# Substitutions in a minibinder against 5-formyltetrahydrofolate cyclo-ligase

A tyrosine on a loop of *Corynebacterium* 5-formyltetrahydrofolate cyclo-ligase is the landmark of this site, with residues from three helices of a 67-residue minibinder gathered around it.

Target sequence: MRAQLQEARLARSDADRAAANEAIVSSLVSLIQSKGFRAVSAYCAFEEEPGGPGLVDALLPHVDELWVPLSRPKGILEWARYTGPECLCSGAYGIPEPTGEATGSEILSSLDLVIVPALGATPQGQRLGKGAGYYDRALEPLPPVTPVQVAVLFDAEVRADIPFAPHDATIPFILTEKGLRTTS

Starting binder: MSEEERYRNEYLARLYGSRLEGDEELIDELLELAEEEGPEAATERVLAIGERRYPELAEHYERRRRR

In silico complex, binder last:
Amino acid sequence: MRAQLQEARLARSDADRAAANEAIVSSLVSLIQSKGFRAVSAYCAFEEEPGGPGLVDALLPHVDELWVPLSRPKGILEWARYTGPECLCSGAYGIPEPTGEATGSEILSSLDLVIVPALGATPQGQRLGKGAGYYDRALEPLPPVTPVQVAVLFDAEVRADIPFAPHDATIPFILTEKGLRTTS
Amino acid sequence: MSEEERYRNEYLARLYGSRLEGDEELIDELLELAEEEGPEAATERVLAIGERRYPELAEHYERRRRR
């Protein structure tokens, strides 16, 4: 399943990807503005990922705090402030990493919004990640309502047949190029 | 190495790494290697693995570069 979803992302035309990413970013900005969210976490999207490489730069002017992840061994995420492209360096295998002071995932409980990457999700909010369990571990301690958690995907990746483990967190909102939706 | 080759290597390392993230033991090994010997060592390791395992991704990069 994961390999198929990743291949489909590569197969998207540049025009289709750009249009989808513009809609995703616009919807995220509208959500942040309409809800008055001030402290947000987001991922540093790669070219094929929803939102695209401009995602964090597009969000930055609309928030007081933007947090981005660092990967640590054993599926652990740490977090640091994103203040612009100059605060990123190339990490272990070219993954952008913030250069500022890192802190543990407990910081997420103090945010307004956590933007969550996924390869796919069920309409009920069961998320498929890349398989290392990074976000599953980071999100597990969070209460169901605060922070608001939004999984970002392309619309075609919202499917009833997405596999999930019994203990995977259910994400309450999904956002695609078609807009924001509450999971059932 | 040239600037173009450096860019290509970093782009492909991210793409290969994205495909390999489900292999927890390998990812931990790469993260530890980067901490011990620097990020370039981990990049070289992932490129060698990725070229063998995902040869189609180098073709993808070449097609995008020509557009």

All structures here are predicted, and every binding outcome comes from scoring those models rather than from measurement.

The landmark is the target's Tyr93, which meets the binder's Ala13, Ile27, Leu30 and Val46. Binder helix 1 lies against the target's Phe46 and Lys130, helix 2 crosses its Pro73, and helix 4 faces its Leu10, Asp14 and Glu47. Each mutant is compared with the template, meaning the best design so far.

## E32V

Glu32, on binder helix 2, only grazes the target's Pro73. With valine in its place, predicted affinity is essentially unchanged.

Val32 is just as marginal to Pro73. Elsewhere, the binder's Gly22 loses its backbone hydrogen bond with the target's Lys130, and the binder's Arg67 moves closer to the target's Asp14 and Arg17. Position 32 probably lies too far toward the rim for a hydrophobic side chain to bury much surface. The template keeps glutamate.

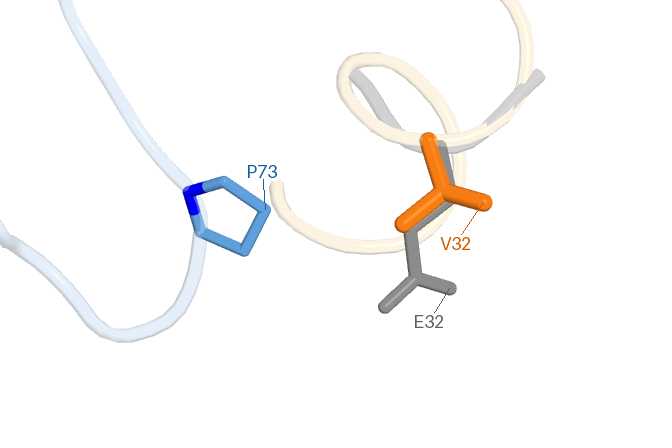
E32V beside the target's Pro73, with the old side chain in gray, the new one in orange and target residues in blue. The close-ups each come from a single predicted structure, whose polar contacts are dashed; only those that persist from model to model count as bonds in the text.

## L31E

The binder's Leu31 rests against the target's strand of Ser71, Arg72 and Pro73. The glutamate mutant ranks worse.

Glu31 keeps those neighbors and adds hydrogen bonds to the target's Ser71, Tyr93 and Tyr134. However, the binder's Asp28 loses its packing against the target's Pro73, and its Ala34 parts from the target's Ala92. The new bonds may not repay the cost of taking a carboxylate out of water and disturbing the nearby fit. Leucine stays.

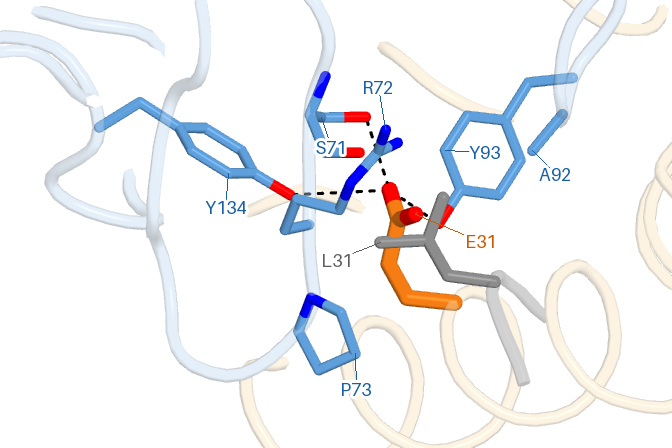
L31E among the target's Ser71, Arg72, Pro73, Tyr93 and Tyr134.

## L31W

Tryptophan now replaces the same leucine, which again starts against the target's Ser71, Arg72 and Pro73. The modelled interface deteriorates.

The indole also reaches the target's Ala92 and Tyr93, but the Ala92 contact made by the binder's Ala34 disappears. So do the backbone hydrogen bonds from the binder's Ser18 and Gly22 to the target's Gln6 and Lys130, respectively. The ring may be bulky enough to shift the binder. Together, the two mutants suggest a space suited to a medium-sized nonpolar residue, and Leu31 is retained.

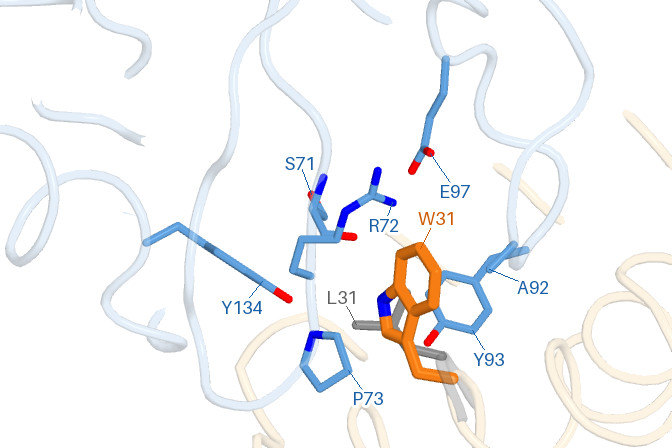
L31W with the target's Ser71, Arg72, Pro73, Ala92 and Tyr93.

## D28E

Asp28, on binder helix 2, sits against the target's Pro73 and Lys74, forming a salt bridge with the lysine and a hydrogen bond to its backbone. Lengthening it to glutamate gives a mutant that is inferior by the score.

The complex is not placed reliably, so no new contacts can be assigned. Because the charge is the same, geometry is the likely difference: an extra methylene could carry the carboxylate past the backbone group that aspartate reaches. Asp28 remains.

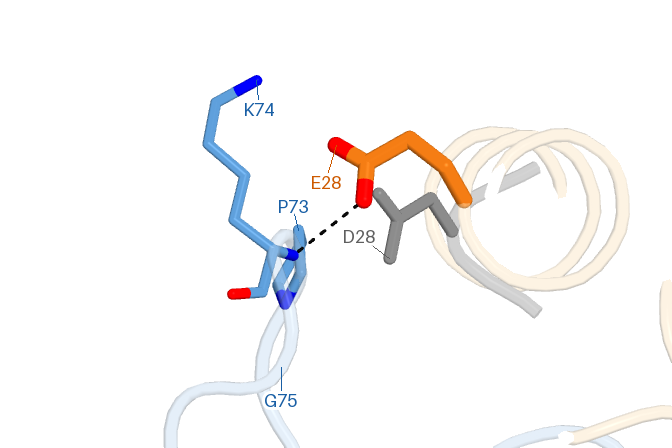
D28E near the target's Pro73, Lys74 and Gly75.

## S18D

Ser18, on binder helix 1, hydrogen-bonds to the target's Lys130 and, through its own backbone, to the target's Gln6. With aspartate here, predicted affinity is higher.

Asp18 keeps the Gln6 bond and settles against Lys130 in a salt bridge. The binder's Arg19 and His60 both pick up the target's Glu7, and its Glu21 meets the target's Ala132. Meanwhile, the binder's Gly22 and Arg64 lose their links to the target's Lys130 and Asp14, respectively. Giving the lysine a charged partner is the most direct explanation, although the other shifts may contribute. S18D enters the template.

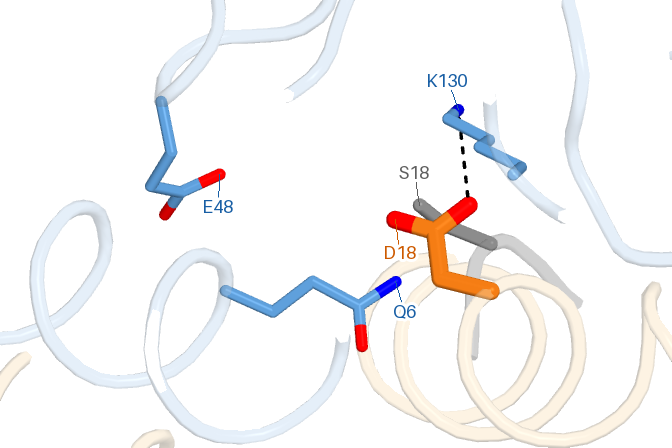
S18D with the target's Gln6, Glu48 and Lys130.

## H60F

In this template, His60 on binder helix 4 touches the target's Leu10 and hydrogen-bonds to its Glu7. Phenylalanine at this position ranks worse.

Phe60 preserves the Leu10 contact but has no polar atom to offer Glu7. A ring that can both cover the leucine and pair with the acid seems better suited to this mixed surface. Histidine is kept.

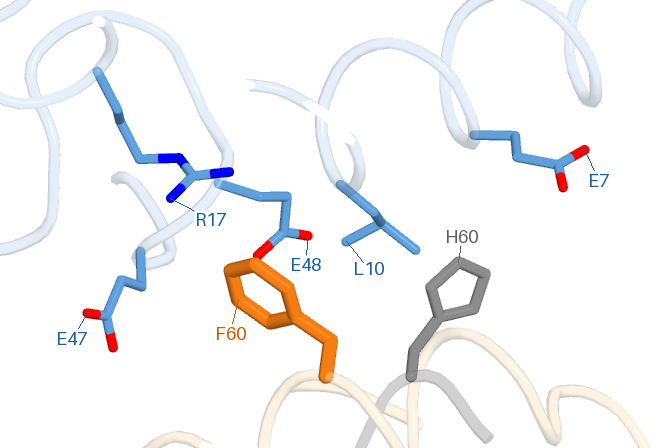
H60F near the target's Glu7, Leu10 and Arg17.

## G22Q

Gly22, in the loop between binder helices 1 and 2, lies at the fringe of the target's Lys130 and Gly131. Substituting glutamine leaves the ranking about level.

Gln22 reaches the target's Arg2, while the binder's Arg19 gives up its polar links to the target's Gln6 and Glu7. The binder's Asp18 gains a hydrogen bond to Gln6 but also nears the target's like-charged Glu49. These exchanges plausibly cancel, and the template continues with glycine.

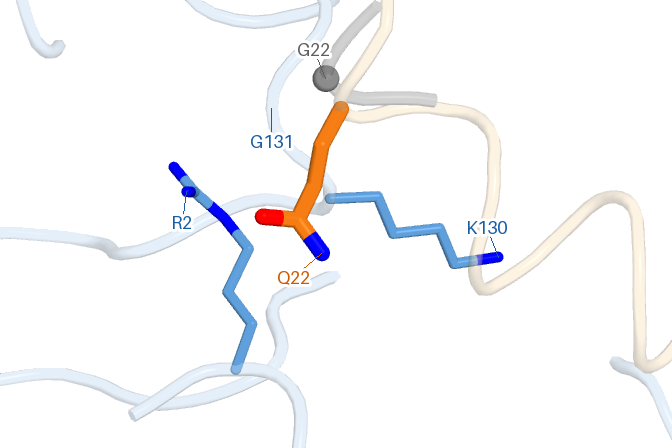
G22Q with the target's Arg2, Lys130 and Gly131.

## R14I

The binder's Arg14, on helix 1, lies against the target's Phe46 and forms a salt bridge with its Glu48. Predicted affinity is far lower with isoleucine.

The prediction gives no dependable placement for this mutant. Arginine can lay its long side chain along an aromatic ring and still present a charge to nearby acids, whereas a short, branched side chain probably lacks the reach and certainly lacks the charge. Arg14 stays.

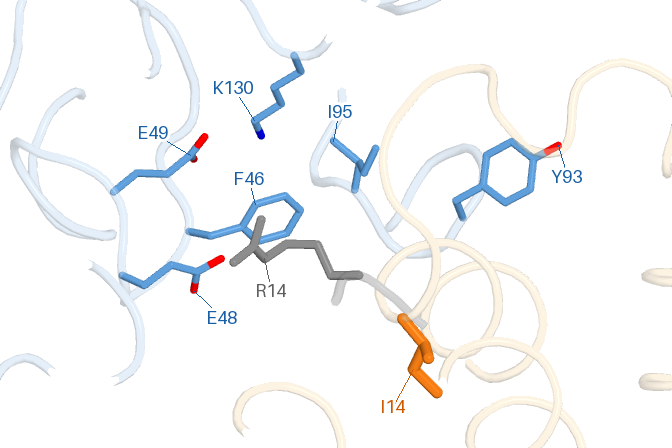
R14I among the target's Phe46, Glu48, Glu49, Tyr93 and Ile95.

## I27H

Ile27, on binder helix 2, makes a nonpolar contact with the target's Tyr93. When it becomes histidine, the modelled interface improves.

His27 touches both Tyr93 and the target's Tyr134 and hydrogen-bonds to each. The gain comes even though the binder's Arg19 and His60 let go of the target's Glu7, and its Leu31 leaves the target's Ser71. The two tyrosine hydroxyls seem to favor a polar partner, which isoleucine cannot be. The template now carries S18D + I27H.

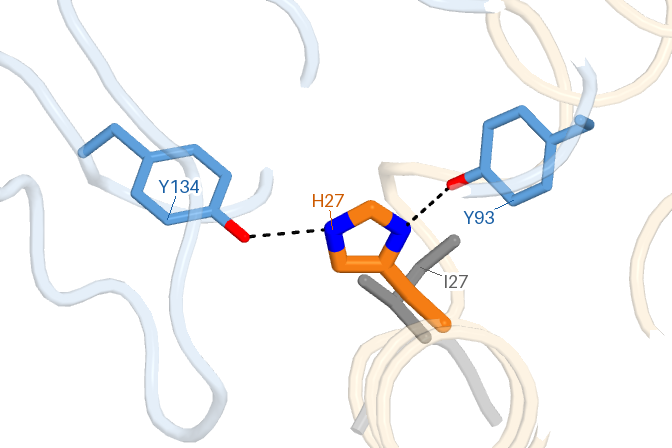
I27H beside the target's Tyr93 and Tyr134.

## Y11R

Tyr11, on binder helix 1, hydrogen-bonds to the target's Glu48 in the current template. The arginine mutant is inferior by the score.

Arg11 forms salt bridges with the target's Glu47 and Glu48, and the binder's Arg14 gains contact with the target's Gly94. These contacts look favorable and do not explain the decline. Exposed salt bridges may simply be worth less here than a rigid ring with a polar tip. Tyrosine is retained.

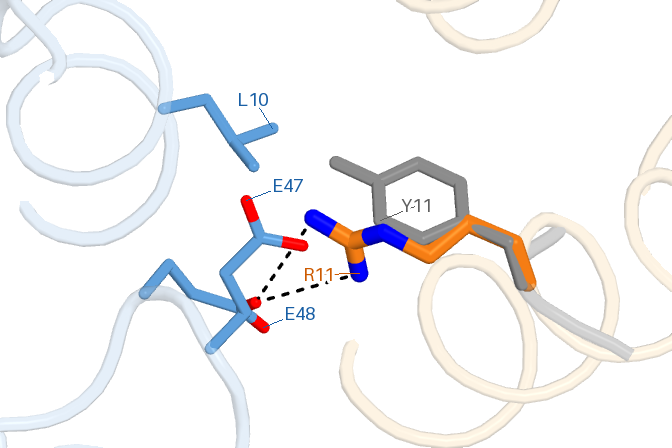
Y11R near the target's Leu10, Glu47 and Glu48.

## R64K

Arg64, on binder helix 4, pairs in this template with the target's Asp14 and Glu47, but also sits close to the target's positively charged Arg17. The lysine mutant ranks better.

Lys64 keeps the Glu47 salt bridge and drops both the Asp14 pairing and the close approach to Arg17. Relief of repulsion may outweigh the lost bridge, with the compact amine easier to fit among mixed charges than a broad guanidinium group. The template becomes S18D + I27H + R64K.

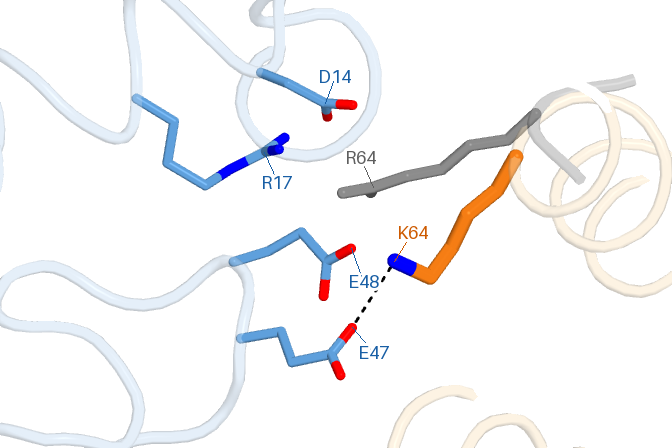
R64K with the target's Asp14, Arg17, Glu47 and Glu48.

## R14I in the updated template

The binder's Arg14 now nestles against the target's Phe46, Gly94 and Ile95, without the earlier salt bridge. Exchanged for isoleucine in this setting, it yields a mutant that ranks far worse.

Once more, the binder cannot be positioned with confidence. Since the loss is large with or without a Glu48 salt bridge to break, arginine's length and shape probably matter beyond that pairing. The template is unchanged.

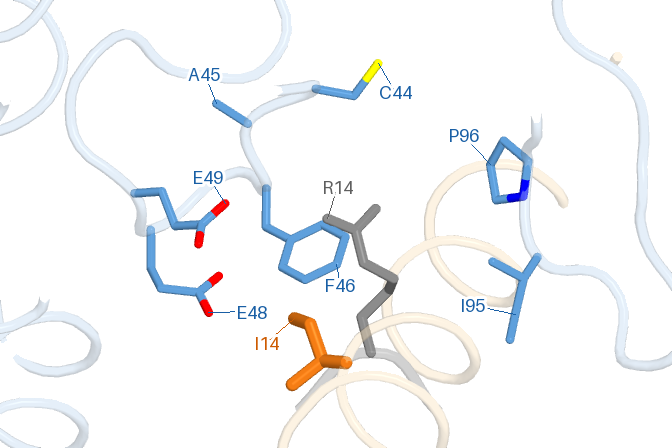
R14I with the target's Phe46, Glu48, Glu49, Ile95 and Pro96.

## E24P

Glu24, near the start of binder helix 2, only brushes the target's Gly131, Ala132 and Arg137. Proline makes no appreciable difference to predicted affinity.

Pro24 skims Gly131 alone. The binder's Glu21 gains a backbone hydrogen bond with the target's Ala132 while losing its packing against that residue and the target's Tyr134. Proline is often tolerated in a helix's first turn, and the glutamate apparently contributes little. Glu24 stays.

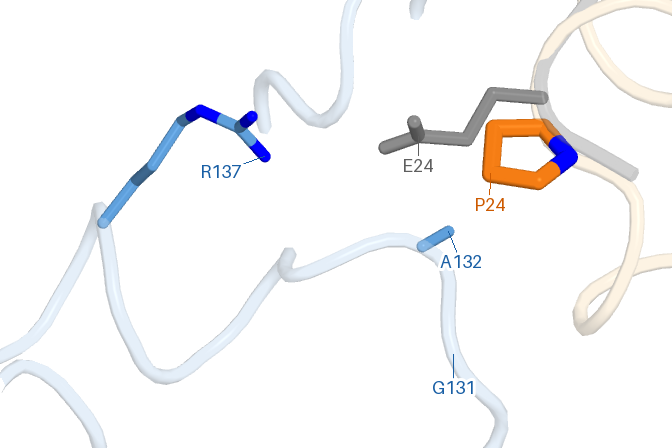
E24P near the target's Gly131, Ala132 and Arg137.

## Y11I

Here the binder's Tyr11 leans on the target's Phe46 and Glu48 and hydrogen-bonds to the latter. With isoleucine, the modelled interface deteriorates sharply.

No trustworthy binding arrangement emerges. Isoleucine has neither the ring nor the hydroxyl, while the arginine tried earlier could still reach the acids and cost less. The position appears to need length and a polar end, ideally on an aromatic ring. Tyr11 is kept.

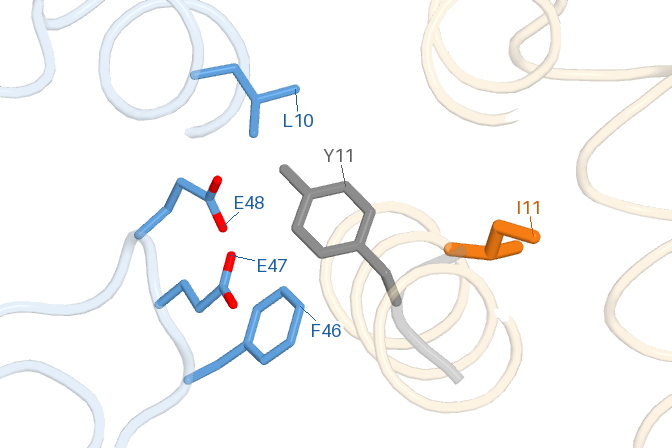
Y11I, laid onto the earlier design's pose, with the target's Leu10, Phe46, Glu47 and Glu48.

## H27N

The binder's His27 hydrogen-bonds to the target's Tyr93 and Tyr134 and rests against Tyr134. Asparagine is comparable by the score.

Asn27 preserves the hydrogen bonds to both tyrosines, with its packing now against Tyr93, and the binder's Leu31 regains the target's Ser71. This suggests that histidine's advantage over isoleucine comes from hydrogen bonding and does not require a ring. The template keeps His27.

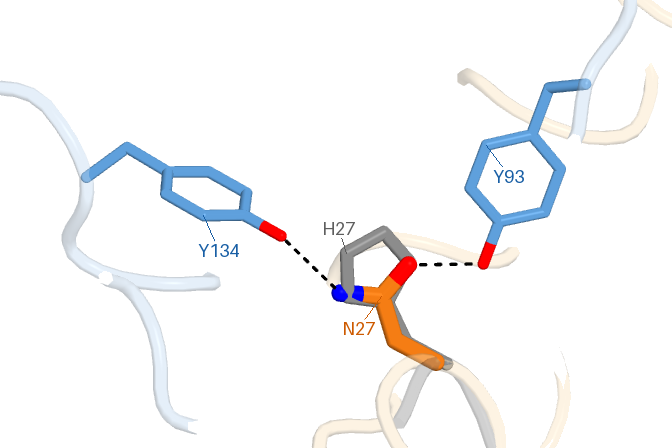
H27N beside the target's Tyr93 and Tyr134.

## The resulting design

The best design is S18D + I27H + R64K. It ranks far better than the starting binder, and its interface is predicted with confidence.

Final binder: MSEEERYRNEYLARLYGDRLEGDEELHDELLELAEEEGPEAATERVLAIGERRYPELAEHYERKRRR

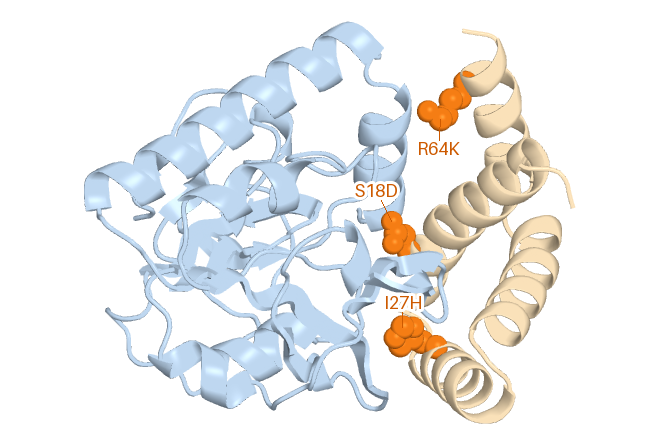
The whole final complex, with the target in pale blue, the binder in pale orange and the side chains that differ from the start as orange spheres.

## What this target wants from a binder

The predictions favor tyrosine at binder position 11 and arginine at 14, set against the target's Phe46 and its neighbors. These positions are the most sensitive of those tested, and isoleucine at either causes a large loss.

They also favor closely matched polar partners: aspartate at binder position 18 for the target's Lys130, histidine or asparagine at 27 for its Tyr93 and Tyr134, and the short aspartate at 28 for its Lys74 backbone. On helix 4, histidine is preferred to phenylalanine at 60, and lysine at 64 serves the target's Glu47 without crowding its Arg17.

Leucine suits binder position 31, against the target's Arg72 and Pro73. The binder's Ala13, Leu30 and Val46 enclose the target's Tyr93 in the model, though their roles are untested. Peripheral binder positions 22, 24 and 32 tolerate the substitutions tried without gaining from them.

The models argue against charge or extra bulk at 31, a longer acid at 28, and trading the long polar side chains at 11 and 14 for short hydrophobic ones. They also caution against judging a substitution by its new bonds alone, since L31E and Y11R both add polar contacts yet have lower predicted affinity.